# Mutating a minibinder against EspC

The target was the excreted virulence factor EspC (type VII ESX diderm) from Actinomycetes.

Target sequence: MPDHPLESIYNARTELENAAQSQRHTRLDEMDWTAYGSALVGTLGAMAAFAGELVSQIDENDRERLYRHALQDHPHEALDRAVEHLSSLRQVLNQASEQAQGYWAEVQHIQETTALPSDETGDSR

Starting binder: SSEDLEEELESLQNQLEFNEEQYKKTDKKIKKLEKKDDKDDDDKKKLKKLKLVRSDIKRNIKRLNKSILELRKEIQASQ

Backbone model:
Amino acid sequence: MPDHPLESIYNARTELENAAQSQRHTRLDEMDWTAYGSALVGTLGAMAAFAGELVSQIDENDRERLYRHALQDHPHEALDRAVEHLSSLRQVLNQASEQAQGYWAEVQHIQETTALPSDETGDSR
Amino acid sequence: SSEDLEEELESLQNQLEFNEEQYKKTDKKIKKLEKKDDKDDDDKKKLKKLKLVRSDIKRNIKRLNKSILELRKEIQASQ
């Protein structure tokens, strides 16, 4: 069996922190800026998918087990609120991925508009 | 709410279309560069980066298709 997924989440956080630190000392070329668009979309989308999996696990597989533990509050209501927060988190992360796509689209637009047209169109009026 | 789920679905569908367009553009750049004779070190680095981007976009497309399918099921169940 693979390691517990929590370890993978901790490692992903560490790698993102390392990437942010390294970016301070890294010069990016045109292709690197485009690659970040794809990577940011994917990273945020993966986080959204993970949140969705947590919702599915709670709703379908673990509700009875969680209810058997001594919750101090109204356990049905507290669990419903927790699931609602995770569902909202998935939605917000998918919206954030849309913003990364917007960045990616603008980088592509800049690259397409800075190409020299003389190689493709000739000297006609 | 149902309106929120439909908004999320539309967003995912737009992202899928964009990623598919970017996959085609990236693949075209790879094929052009692979046909080039006498690639120098810069060409080889560019090709490696393009292949990584293509692979990453394909991962995005696979995730988006799965997310769209699952969201459609959630919408159908809410009706």

All structures and binding effects described here were predicted, not measured.

## Step 1: L12->I + K49->L + R63->K

Binder L12 lay against target N94, and binder R63 against target G45. Binder K49 formed salt bridges with target D29 and D32 and touched M31.

The variant's predicted bond with the target was far weaker than that of the starting design, which remained the running best. No reliable complex emerged. Leucine cannot form salt bridges, a plausible cost, though the other mutations may have contributed.

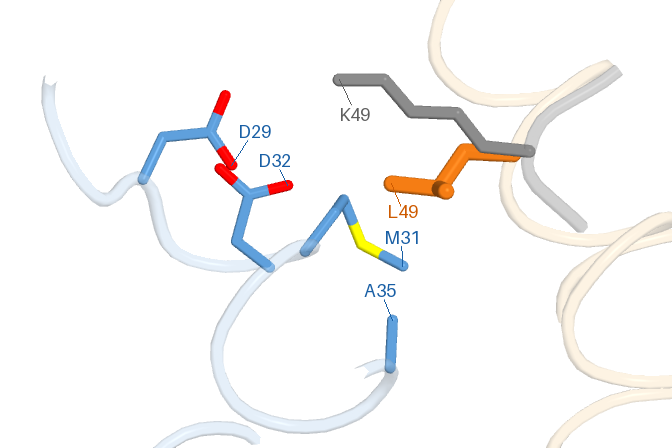
K49->L near target D29, M31 and D32, with the old side chain gray, the new one orange and target residues blue. In every panel, a dashed line is a polar contact in that particular model; the discussion ignores those that don't recur across predictions.

## Step 2: E8->D + F18->M + L50->R

On the binder's first helix, E8 paired with target R90, hydrogen-bonded to N94 and touched Q91, while F18 rested on target Q101, W104 and A105. L50, on the second helix, met target M31.

Predicted binding was much worse than that of the running best. M18 and R50 kept the same neighbors, but the shorter D8 reached only target Q91, and binder L12 and Q15 lost contact with N94. Weaker polar anchoring and the missing aromatic ring could both have mattered.

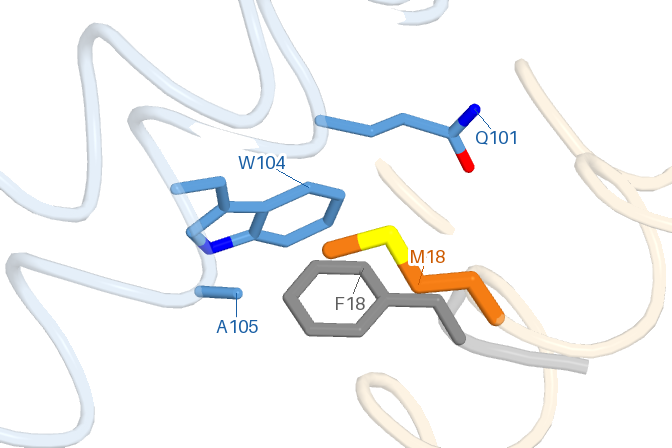
F18->M beside target Q101, W104 and A105.

## Step 3: Q15->R + F18->K + S67->T

Binder Q15 hydrogen-bonded to target S97 and the N94 backbone, and also touched E98 and Q101. F18 covered the patch around target W104, while S67 had no lasting partner.

Relative to the running best, this variant was predicted to bind far worse. It could not be placed confidently on the target. One suspect was K18, which exchanged a broad nonpolar ring for a flexible, charged chain.

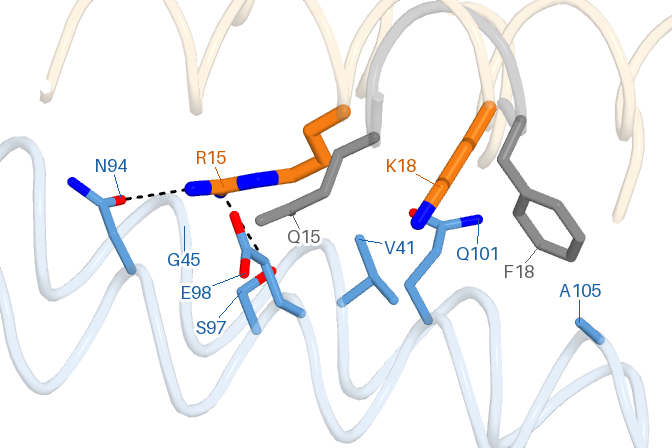
Q15->R and F18->K with target residues including S97, E98, Q101 and A105.

## Step 4: Q15->R + V53->L + L64->F

Binder Q15 sat among target N94, S97, E98 and Q101. On the second helix, V53 touched target A35, and L64 made no consistent contact.

These mutations rendered the binder more potent in predicted binding, and all were carried forward. R15 hydrogen-bonded to target S97 and Q101, L53 stayed on A35, and F64 reached V41. Binder N19, N60 and R63 gained contacts, while E8 and L12 lost theirs. Arginine's reach and the added nonpolar packing may both have helped. R15 was evidently tolerable, which pointed toward the other mutations in step 3.

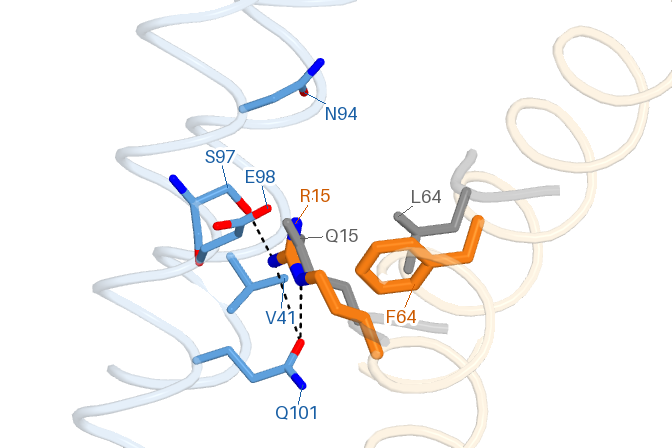
Q15->R and L64->F with target V41, S97, E98 and Q101.

## Step 5: D56->P + R63->K + F64->Y

Binder D56 hydrogen-bonded to target S38 and the A39 backbone. R63 lay across target G45 and A46, and F64 against V41.

The modelled bond was far weaker than in the running best, with no dependable binding arrangement. Proline would remove the D56 hydrogen bonds and could distort the second helix, although its effect was not isolated.

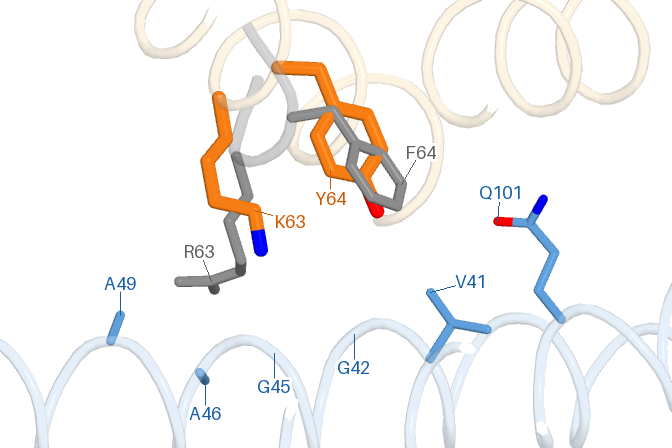
R63->K and F64->Y near target V41, G45 and A46.

## Step 6: E8->D + L50->F + F64->Q

Binder E8 now had no stable partner. L50 touched target M31, and F64 touched target V41.

Computed binding fell well below that of the running best. D8 stayed unengaged and F50 still met M31, but Q64 only grazed V41, and binder R15 lost its hydrogen bonds to target S97 and Q101. A polar amide was probably a poor match for valine's nonpolar surface.

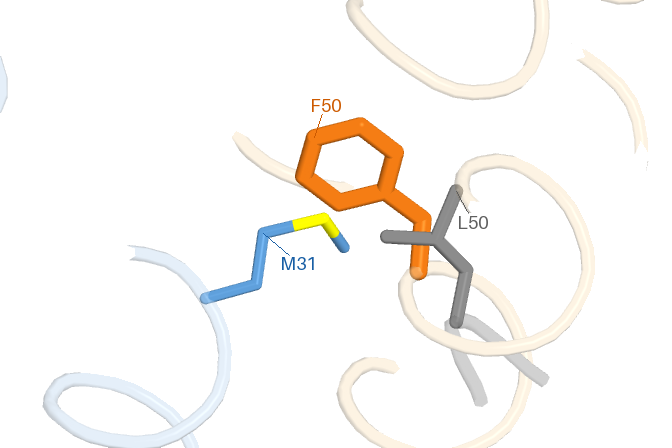
L50->F beside target M31.

## Step 7: F18->K + L53->V + R72->K

Binder F18 packed against target Q101, W104 and A105, and L53 against A35. R72 had no regular contact.

Relative to the running best, the variant was expected to bind much worse. V53 kept its partner and K72 found none, but K18 merely brushed target Q101. Nearby, binder N19 lost target W104 and Q22 lost Q108. As in step 3, removing the ring was a likely cause.

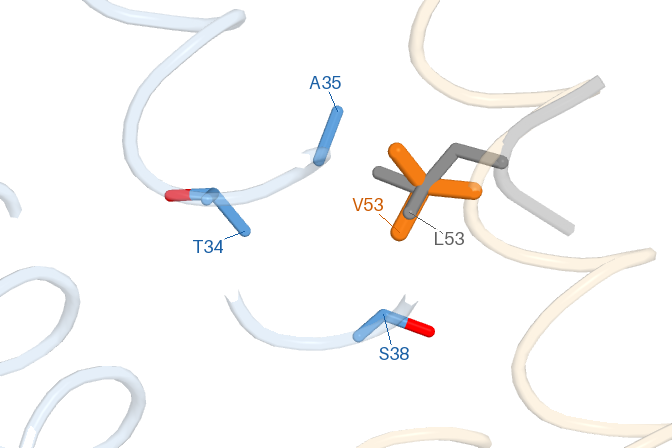
L53->V near target T34, A35 and S38.

## Step 8: K49->E + D56->N

Binder K49 paired with target D29 and D32, while D56 hydrogen-bonded to target S38 and A39.

The mutations left the binder far less potent in the prediction. E49 still touched target M31 but lost the salt bridges, and N56 scarcely met S38. Binder R15 shifted toward target N94. Placing a negative charge beside two aspartates probably added repulsion to the lost bonds.

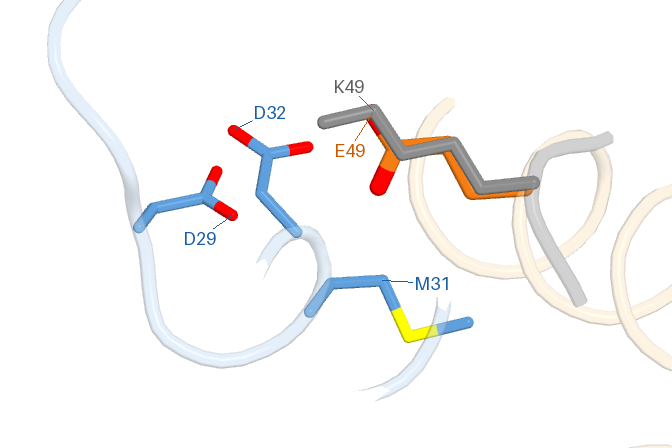
K49->E near target D29, M31 and D32.

## Step 9: L50->P + D56->I

Both positions lay on the binder's second helix, with L50 against target M31 and D56 bonded to S38 and A39.

This variant's predicted bond was much weaker than the running best's. P50 and I56 kept those neighbors, and binder L53 gained target T34. However, isoleucine's side chain cannot hydrogen-bond, and proline may have strained the helix.

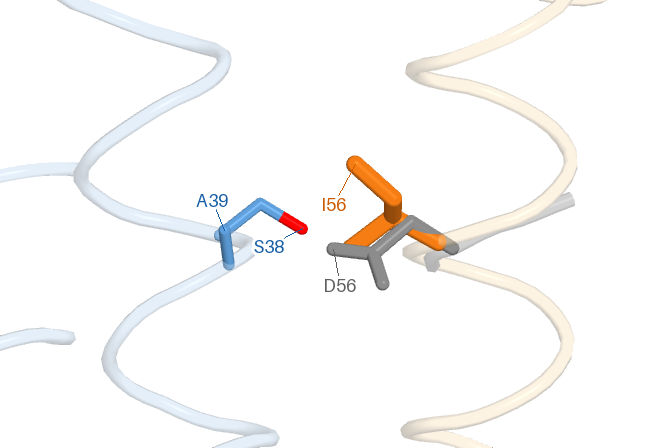
D56->I beside target S38 and A39.

## Step 10: F18->M + D56->H + R63->Q

Binder F18 covered target Q101, W104 and A105. D56 bonded to target S38 and A39, and R63 rested on G45 and A46.

Modelled binding was far worse than that of the running best. M18 retained only Q101, and H56 hardly reached S38. New bonds, including one from Q63 to the target G42 backbone, apparently did not compensate.

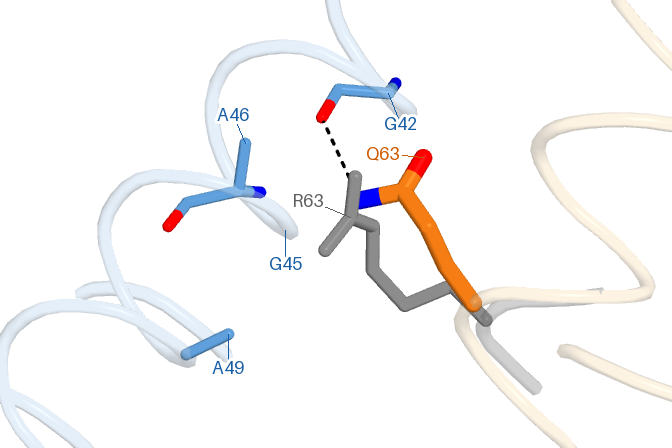
R63->Q near target G42, G45 and A46.

## Step 11: D56->A + N60->S

Binder D56 and N60, a helical turn apart, both hydrogen-bonded to target S38. They also bonded to the backbone of target A39 and G42, respectively.

Relative to the running best, this variant was expected to bind much worse. A56 only skimmed S38, and S60 only skimmed V41 and G42. Binder N19 and L53 also lost packing. The smaller side chains seemed unable to sustain the hydrogen-bond network.

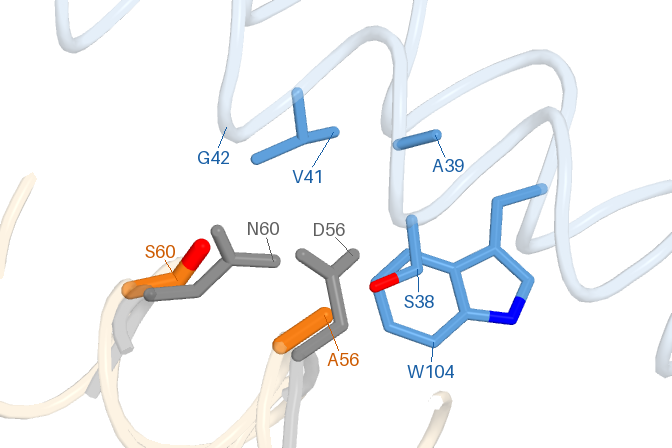
D56->A and N60->S near target S38, A39, V41 and G42.

## Step 12: K46->W + D56->K

Binder K46 touched target M31, and D56 held target S38 and A39 through hydrogen bonds.

The pair greatly reduced predicted binding potency, and no trustworthy complex was obtained. Lysine cannot accept hydrogen bonds as aspartate does, and tryptophan might have crowded M31, but no contacts were available to check either idea.

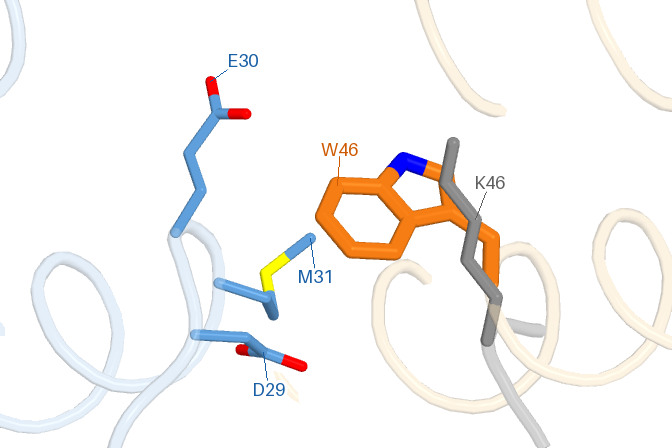
K46->W near target D29, E30 and M31.

## Step 13: R15->H + N60->K

Binder R15 hydrogen-bonded to target S97 and Q101, and N60 to target S38 and the G42 backbone.

The computed bond was far weaker than in the running best. H15 bonded to target Q101 and the N94 backbone. K60 kept S38 and spread across V41, G42 and W104, while binder D56 lost its bond to A39. The long lysine may have disturbed that network, but the plentiful contacts did not clearly explain the drop.

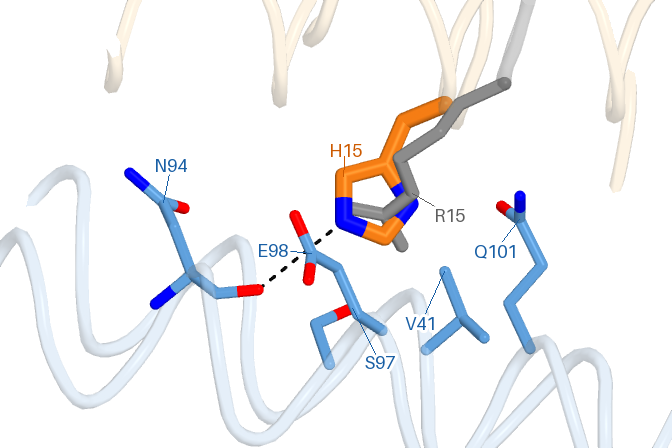
R15->H among target N94, S97, E98 and Q101.

## Step 14: F18->Y + D56->N

Binder F18 lay on target Q101, W104 and A105, while D56 bonded to S38 and A39.

Predicted binding was much poorer than that of the running best. Y18 kept the same partners, and N56 bonded to S38 but not A39. Either the added hydroxyl or the lost carboxylate could have mattered, though such modest contact changes left the size of the loss unexplained.

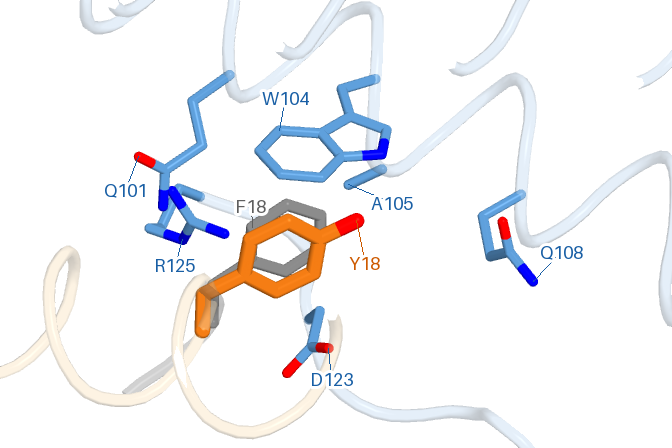
F18->Y near target Q101, W104 and A105.

## Step 15: D56->S + R63->P

Binder D56 linked target S38 and A39, and R63 covered target G45 and A46.

Relative to the running best, this variant was predicted to bind worse, though the drop was smaller than the earlier ones. S56 preserved a hydrogen bond to S38, P63 made no lasting contact, and binder L53 gained target T34. Losing the A39 bond and the packing at position 63 plausibly contributed.

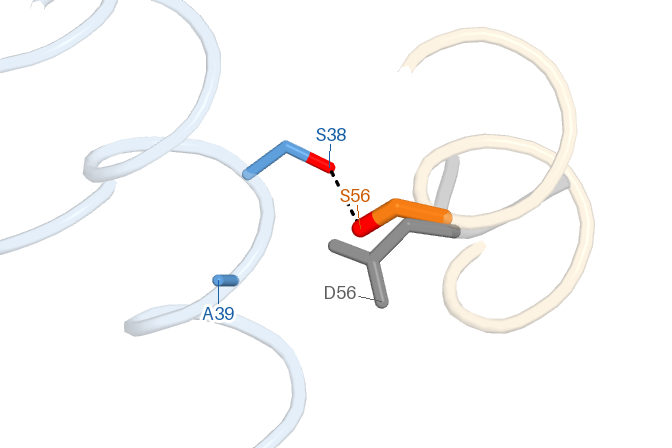
D56->S beside target S38 and A39.

## Step 16: E8->M + R63->L

Binder E8 lacked a steady partner, while R63 lay over target G45 and A46.

These mutations made the binder more potent in predicted binding, and both were kept. M8 packed against target R90 and N94, and L63 retained G45 and A46. Binder R15 shifted from target Q101 to N94, and binder E74 formed a salt bridge with target R90. Methionine probably added useful packing, and leucine may have suited the small, uncharged glycine and alanine, but their effects were not separated.

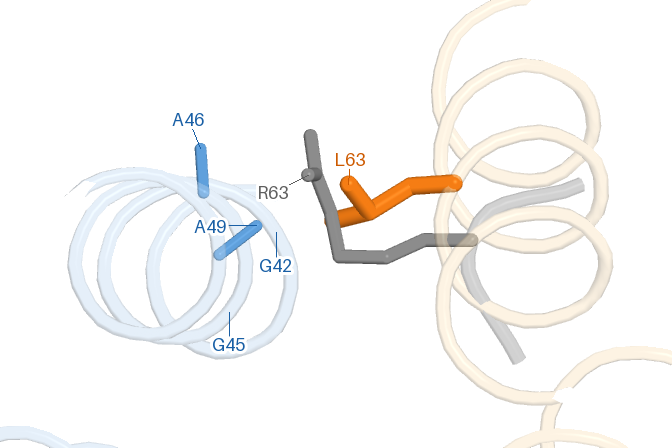
R63->L near target G42, G45, A46 and A49.

## The final design

The best design overall carried E8->M + Q15->R + V53->L + R63->L + L64->F. It was predicted to bind far better than the start, with a confidently modelled interface.

Final binder: SSEDLEEMLESLQNRLEFNEEQYKKTDKKIKKLEKKDDKDDDDKKKLKKLKLLRSDIKRNIKLFNKSILELRKEIQASQ

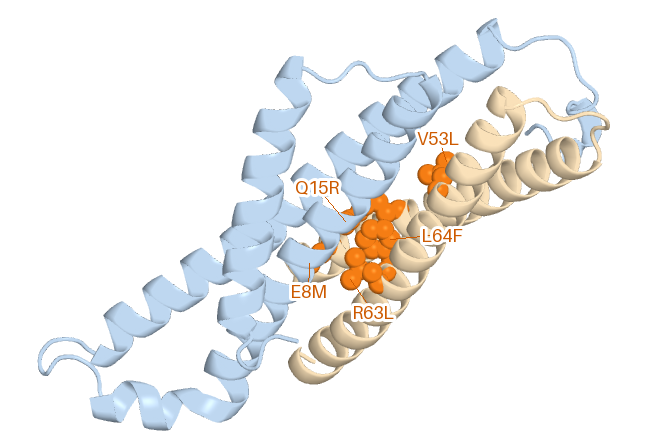
The final complex, with the target pale blue, the binder pale orange and side chains that differ from the start as orange spheres.

## What this target wants from a binder

On the binder's first helix, the predictions favored methionine at 8 against target R90 and N94, arginine at 15 bonding around S97, and phenylalanine at 18 over Q101, W104 and A105. Binder N19, Q22 and I57 also surrounded target W104, while S11, K25 and E74 supplied polar links to target E98, E112 and R90, respectively.

On the second helix, they favored lysine at 49 beside target D29 and D32, and leucine at 50 against M31. Binder D56 and N60 provided hydrogen bonds around target S38. Nonpolar L63 and F64 suited target G45, A46 and V41. L53 was carried along but had no steady contact in the final model.

The predictions disfavored replacing binder F18 or D56, removing the positive charge at 49, changing the length of N60, making position 64 polar, or putting proline in the second helix. Because mutations always came in groups, these preferences are inferences, best supported at 18 and 56, where varied replacements all accompanied weaker predicted binding.